# Reading an antibody interface with a phage-related protein

The target is a phage-related protein from bacteria: MKKFAFINDAAEREYKELPKEIQQDFGVSLKAIQENKKPFLHITPLKSIGVGVIELKINGSPAFRCVYIAKFMNTVIVLHSFKKTTNQVDKQAMKTLTQRYKELQVEISKIKKNN

The starting antibody Fv, with heavy (HC) and light (LC) chains each numbered sequentially: VH: EVQLVESGGGLVQPGGSLRLSCAASGFTLDFSIMNWVRQAPGKGLEWVGEILIGINFDTTHYAESVKGRFTISRDDSKNSLYLQMNSLKTEDTAVYYCARFGRNYDSDGQRVDGTAPWGQGTTVTVSS VL: DIVMTQTPLSLSVTPGQPASISCKSSQSFLYSYAKRYLNWVLQKPGQSPQRLIYEVSNRSSGVPDRFSGSGSGTDFTLKISRVEAEDVGVYYCMQGIKPSTFGQGTKLEIK

In silico complex, binder last:
Amino acid sequence: MKKFAFINDAAEREYKELPKEIQQDFGVSLKAIQENKKPFLHITPLKSIGVGVIELKINGSPAFRCVYIAKFMNTVIVLHSFKKTTNQVDKQAMKTLTQRYKELQVEISKIKKNN
Amino acid sequence: EVQLVESGGGLVQPGGSLRLSCAASGFTLDFSIMNWVRQAPGKGLEWVGEILIGINFDTTHYAESVKGRFTISRDDSKNSLYLQMNSLKTEDTAVYYCARFGRNYDSDGQRVDGTAPWGQGTTVTVSS
Amino acid sequence: DIVMTQTPLSLSVTPGQPASISCKSSQSFLYSYAKRYLNWVLQKPGQSPQRLIYEVSNRSSGVPDRFSGSGSGTDFTLKISRVEAEDVGVYYCMQGIKPSTFGQGTKLEIK
């Protein structure tokens, strides 16, 4: 079973501020991914951010998103969670994801160097 | 068979403490929203607090009347839920129930929302 | 806090006749995820509570189809198409948004 982590404290705060049933629904799919099973929620790959970056989707009014990557360090890593709004909020979410993916790549590079 | 069993009730003086237990069987607490609900003699139901059991963390919320005095926790190895009650008052006298609210999932990730167990209750009496 | 107001508070019904219980919330349940927390609970005499209806209109396992829930916004209704002797008890509506709250209860008795 894979480990679980948030990329940073901000990602953890974002997730914990989601409505409780939204946290529960994302949590069930993230657990399935830890077990190397398909998530139960609909997904969208975000290849513009990086290979293996995947968005979990909860639709509705409002809608919610949780973006993860599970291809490094035997770990499911949550990069960003947010309430879906207009296109402007989507642009800010993509900017945040790009920054956090770069941070992850730096951390992976450090681990390889020290091994 | 899905079941919840409360225990740990009793007689306690004002200012005292008690710890209630809720043992779950027939399902795991994983991803459950578990609740404590109380009923004073001759009164209706009153929500006490909840625990959202998440991945690697739990989130708790409490009724204003018990906030700062009561703490909900769990033990995965025993599939059990606890209510630690401190600084007890006479108005805390009630039958205490544990119950599963909200969405429920089995170990295979399937929704089991049709099943919503309540325990049989445990009585707490706060009296001089 | 969201106040849940039930009417009537007491109901006496001849067996075989329908019954209806109203629940009004002080805040609207228009968001799709908020409906997930609107429940109906029955406490039979001498028993612990049991959930009858979840998410406004879904019957819990083992609940007869003579029970139905409906409503939206602030107005919710539990209906029993034909009351039976086993239906006696106190009915509560309940919302599970923070903090959770219950209605005052409606006592159903057989005439």

Every structure here is computed, and every verdict on binding comes from a predicted score for the interface, not from a measurement.

## CDR-H3 and its neighbouring loops

The first mutant swaps G to F at position 109 of HC, in CDR-H3, and is a better predicted binder. Glycine only grazes target V28 and F40, whereas phenylalanine lies against V28, K31, A32, E35 and K37. The ring probably helps by covering small hydrophobic residues and the carbon stems of charged ones. This becomes the current lead.

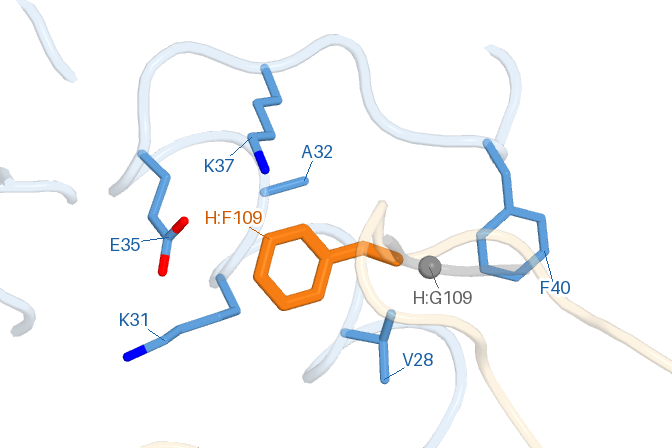
HC G to F at position 109 near target V28, K31 and E35, with the old side chain gray, the new orange and target residues blue. Only one of the repeated predictions is pictured each time, with dashes for its possible hydrogen bonds; the discussion ignores those that don't recur across predictions.

Swapping HC F to P at position 31 (CDR-H1), F to L at 109 and R to H at 111 (CDR-H3) gives a mutant inferior by the score. Proline loses target G27 and K31, leucine no longer reaches E35 or K37, and histidine drops the arginine's salt bridge to D25. Any of these losses could matter.

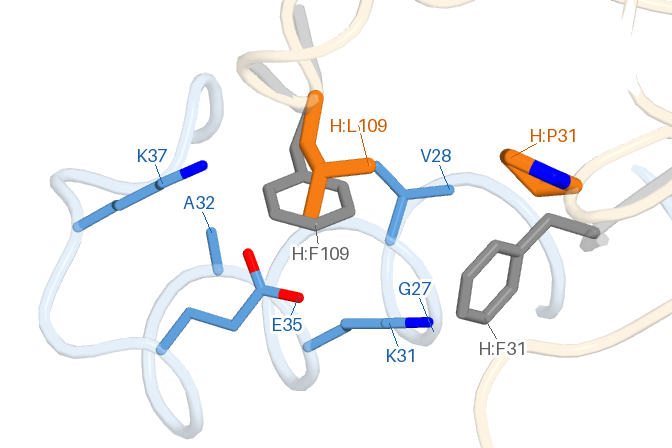
HC F to L at position 109 and F to P at 31, with target G27, V28 and K31.

Next come HC I to V at position 33 (CDR-H1), HC Y to P at 105 (CDR-H3) and LC Y to P at 33 (CDR-L1), making a far poorer predicted binder. It cannot be placed reliably on the target. In the current lead, HC I33 touches target K20 and Q24, HC Y105 hydrogen-bonds to target D25, and LC Y33 covers target P19, P62 and F64. The prolines remove aromatic surface and may also distort their loops.

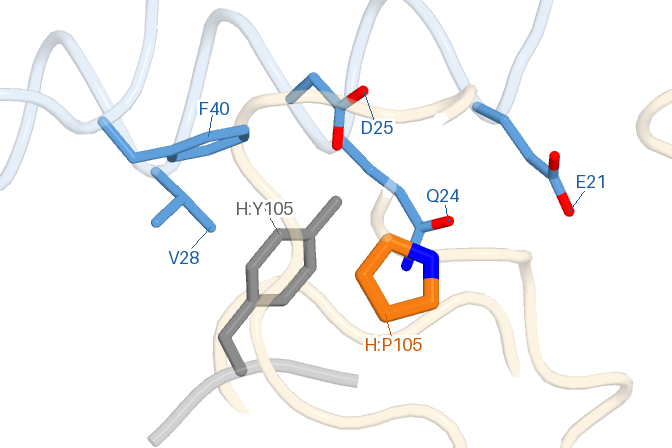
HC Y to P at position 105, overlaid on the earlier pose, with target Q24, D25 and F40.

## CDR-H2 and the light-chain edge

With HC E to D at position 50 and F to L at 57, both in CDR-H2, the mutant is inferior by the score. Aspartate keeps the salt bridge to target K20, while leucine retains K16 but loses F6 and Y15. Lost contact between aromatic rings is a plausible cause, though the swaps are not separated.

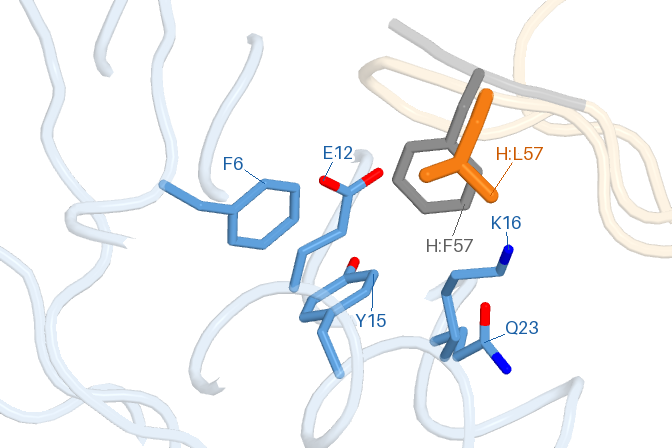
HC F to L at position 57, with target F6, Y15 and K16.

Combining HC N to G at position 56 (CDR-H2), LC Y to N at 31 (CDR-L1) and LC S to D at 60 (CDR-L2) yields a better predicted binder. The old asparagine touches target F4 and the old tyrosine P62, yet none of the new residues makes a consistent contact here. HC I55 gains target G27 and HC Y105 settles against target D25, but the contacts do not clearly explain the improvement. All three swaps enter the current lead.

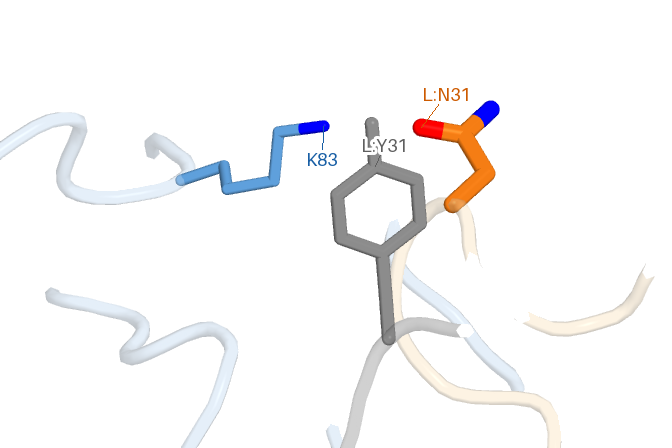
LC Y to N at position 31, with the old binder overlaid on the new pose and target K83 drawn.

HC L to S at position 52 (CDR-H2) with LC R to K at 36 (CDR-L1) is far inferior by the score. Leucine rests against target K20 and Q23, while serine hardly reaches K20. The LC residue is marginal both before and after, so the missing leucine surface is the likelier cause.

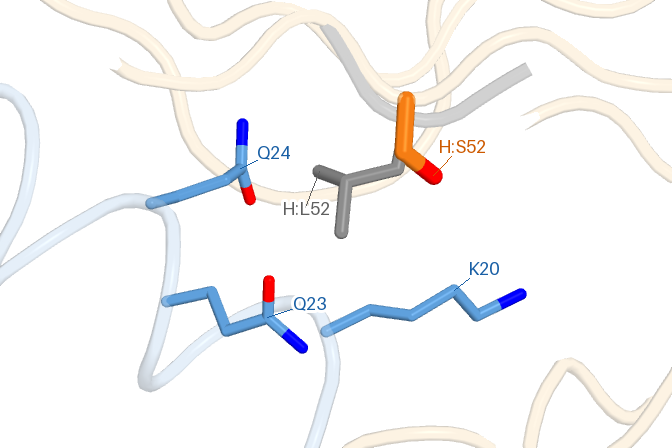
HC L to S at position 52, with target K20, Q23 and Q24.

## Around target E21 and D25

Pairing HC Y to F at position 105 with LC E to R at 55 (CDR-L2) produces a poorer predicted binder. The ring still meets target Q24, V28 and F40, but without its hydroxyl it cannot hydrogen-bond to the side chain or backbone of D25. That loss may outweigh removing the LC's negative charge near target E21.

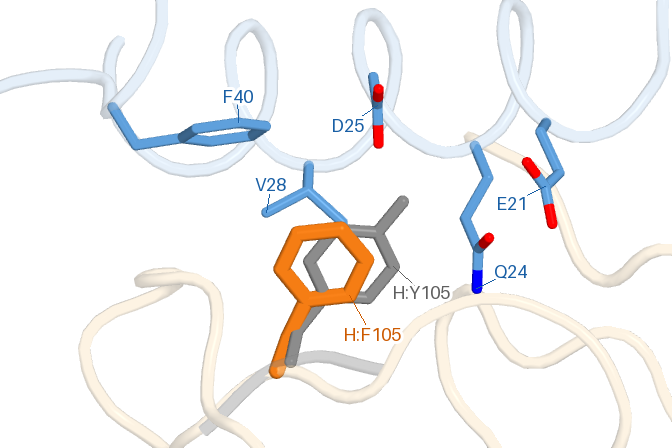
HC Y to F at position 105, with target D25, V28 and F40.

LC A to E at position 34, in CDR-L1, leaves the score essentially level. Neither side chain consistently touches the target, and the swap is not kept.

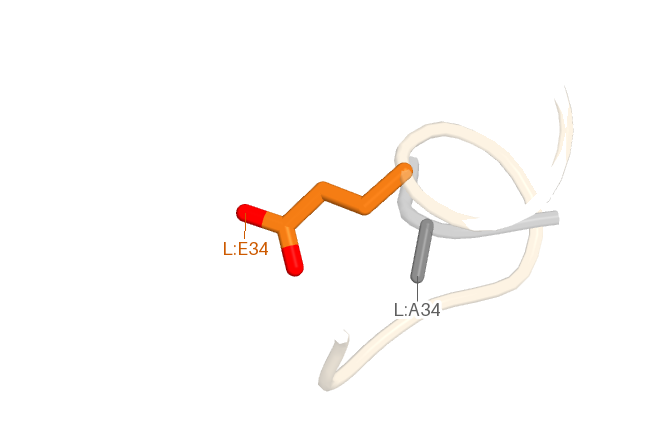
LC A to E at position 34, with no target residue near enough to draw.

## The heavy chain along the target helices

HC F to Y at position 57 together with F to W at 109 is superior by the score. Tyrosine stays against target Y15 and K16 and adds a hydrogen bond to Q23. Tryptophan still covers target V28, K31 and A32 and hydrogen-bonds to E35, while nearby HC D108 gains a salt bridge to target K37. Each swap keeps a ring and adds a polar group, so either or both may help. This is now the current lead.

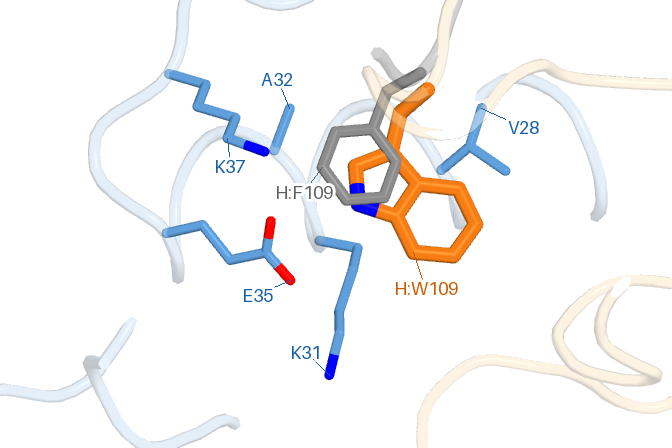
HC F to W at position 109, with target V28, K31, A32 and E35.

The HC swaps I to E at position 33, L to F at 52 and I to A at 55 (CDR-H2) make a much poorer predicted binder. Glutamate forms a salt bridge to target K20 but loses Q24, phenylalanine trades Q23 for Q24, and alanine gains F6 but loses G27 and L30. HC F31 also loses its hold on target Q24, G27 and V28. A new charge pair apparently cannot offset the disturbed fit.

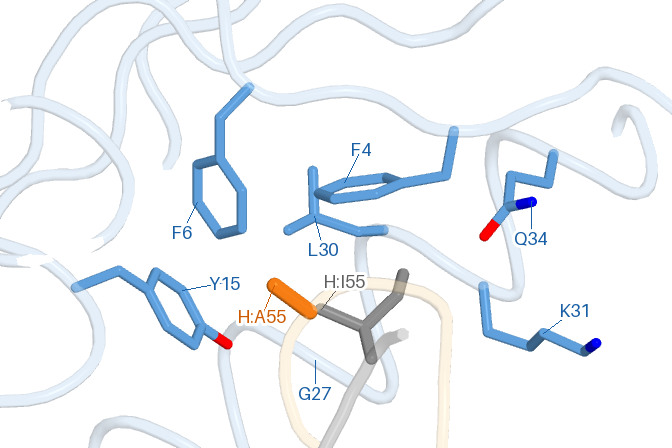
HC I to A at position 55, with target F4, Y15, G27 and L30.

On its own, HC S to I at position 32, in CDR-H1, is inferior by the score. Both residues merely brush target Q24, so the contacts offer no explanation.

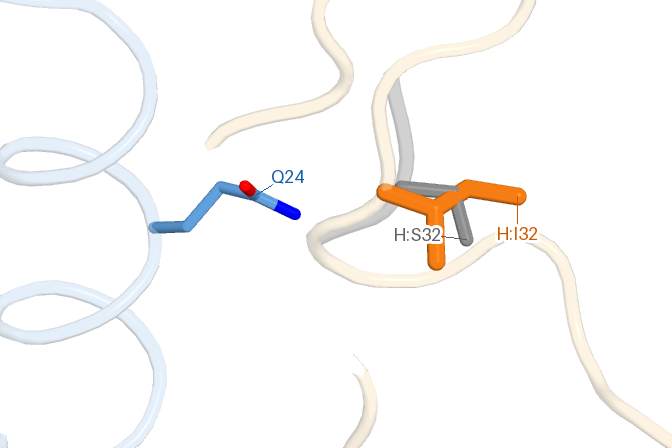
HC S to I at position 32, with target Q24.

Swapping HC L to R at position 52 and Y to F at 57 leaves the mutant far inferior by the score. Arginine loses target Q23 and brings a positive charge beside K20, probably causing repulsion. Phenylalanine touches target F6 but gives up the hydrogen bond to Q23.

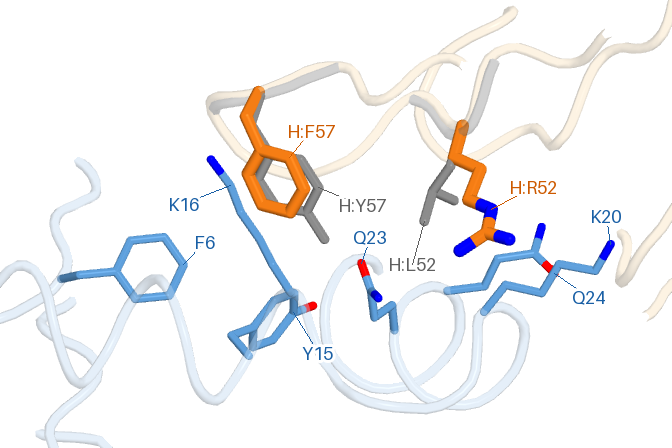
HC Y to F at position 57 and L to R at 52, with target Y15, K20 and Q23.

## The tip of CDR-H3

HC L to D at position 52, D to N at 108 and W to G at 109 give a far poorer predicted binder. No dependable placement emerges, so the new contacts are unknown. The swaps remove the leucine against target K20 and Q23, the charge paired with K37 and the ring over V28, K31 and A32.

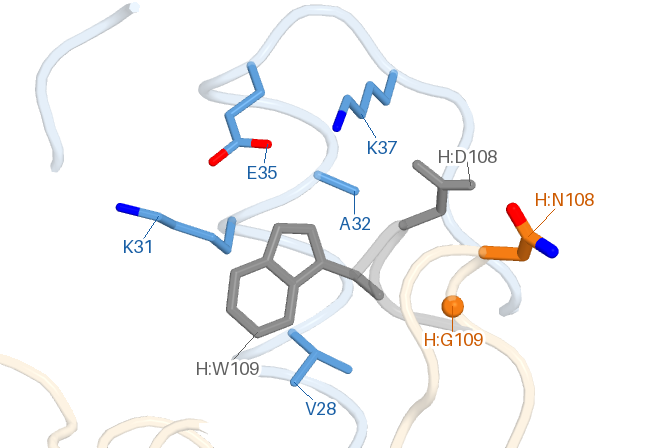
HC W to G at position 109 and D to N at 108, overlaid on the earlier pose, with target V28, E35 and K37.

A mutant carrying HC Y to H at position 105 and W to K at 109 is greatly inferior by the score. Histidine keeps target Q24 and V28 but loses F40 and the hydrogen bonding to D25. Lysine finds no stable contact on the patch that tryptophan covers, perhaps because a flexible, charged chain cannot replace a broad ring.

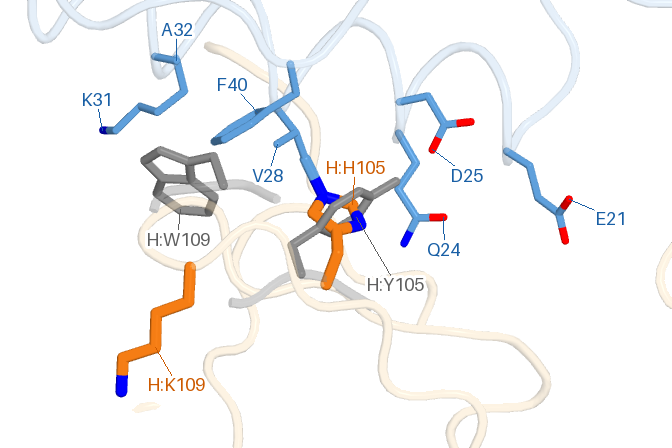
HC Y to H at position 105 and W to K at 109, with target D25, V28 and K31.

HC Y to H at position 105 returns with HC S to W at 107 and LC S to D at 100 (CDR-L3), and the result is a much poorer predicted binder. Histidine again loses target D25 and F40, and tryptophan, like serine, only skims K37. The aspartate's new salt bridge to target K20 does not rescue the mutant. The recurring loss suggests that HC Y105 matters, though it is never swapped alone.

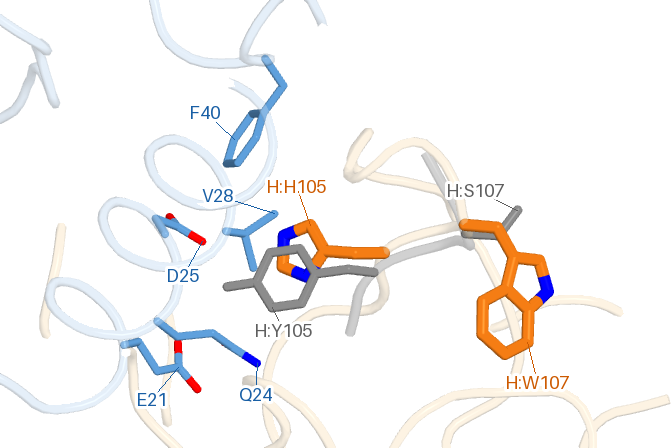
HC Y to H at position 105 and S to W at 107, with target Q24, D25 and F40.

## The charges at target K20 and E21

LC Y to R at position 37, in CDR-L1, scores about the same as the current lead. A hydrogen bond to target E21 becomes a salt bridge, but arginine also approaches the positive K20. The effects may cancel, and tyrosine stays.

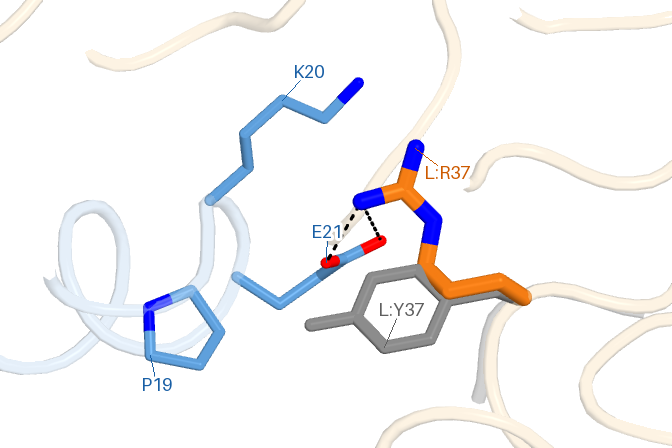
LC Y to R at position 37, with target P19, K20 and E21.

HC G to E at position 102, in CDR-H3, is far inferior by the score. Glycine scarcely meets target E21 and Q24. Glutamate forms a salt bridge to target K20, but HC Y105 loses its hydrogen bond to the backbone of target D25. The loop may need glycine's small size or flexibility.

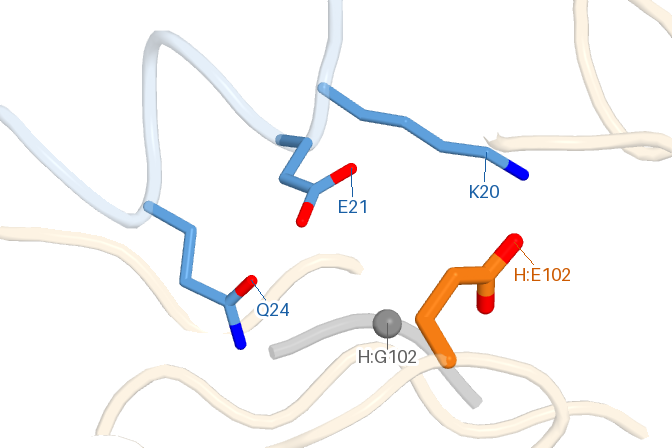
HC G to E at position 102, with target K20, E21 and Q24.

## The whole interface

The best design carries HC N to G at position 56, F to Y at 57 and G to W at 109, plus LC Y to N at 31 and S to D at 60. It is a far better predicted binder than the start, with a confidently modelled interface.

Its sequence: VH: EVQLVESGGGLVQPGGSLRLSCAASGFTLDFSIMNWVRQAPGKGLEWVGEILIGIGYDTTHYAESVKGRFTISRDDSKNSLYLQMNSLKTEDTAVYYCARFGRNYDSDWQRVDGTAPWGQGTTVTVSS VL: DIVMTQTPLSLSVTPGQPASISCKSSQSFLNSYAKRYLNWVLQKPGQSPQRLIYEVSNRDSGVPDRFSGSGSGTDFTLKISRVEAEDVGVYYCMQGIKPSTFGQGTKLEIK

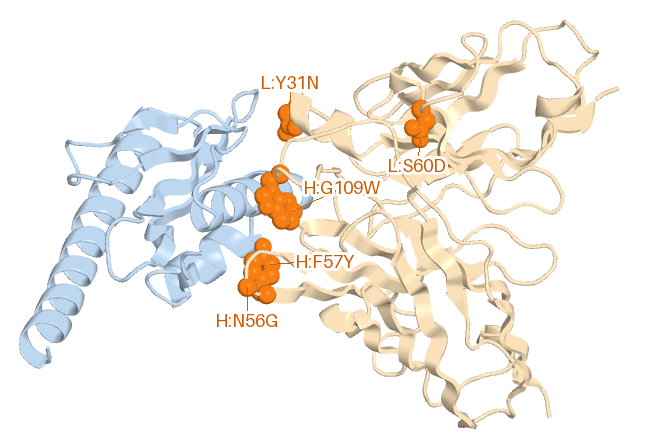
The final complex, with the target pale blue, the binder pale orange and side chains that differ from the start as orange spheres.

The predictions favor aromatic rings along the target's helices. The clearest case is a large ring at HC 109, over target V28, K31 and A32. Combined swaps also support tyrosine at HC 105, bonding to target D25, and at HC 57, bonding to target Q23. With the same caution, they favor keeping hydrophobic HC F31, I33, L52 and I55.

Around these, the preferred model pairs HC E50, R103 and D108 with target K20, D25 and K37 respectively, while LC 37 can meet target E21 with tyrosine or arginine. The predictions favor leaving HC G102 and S32 small and avoiding proline in place of contacting rings. They also discourage crowding more charge around target K20, since no mutant that adds a salt bridge there is a better predicted binder.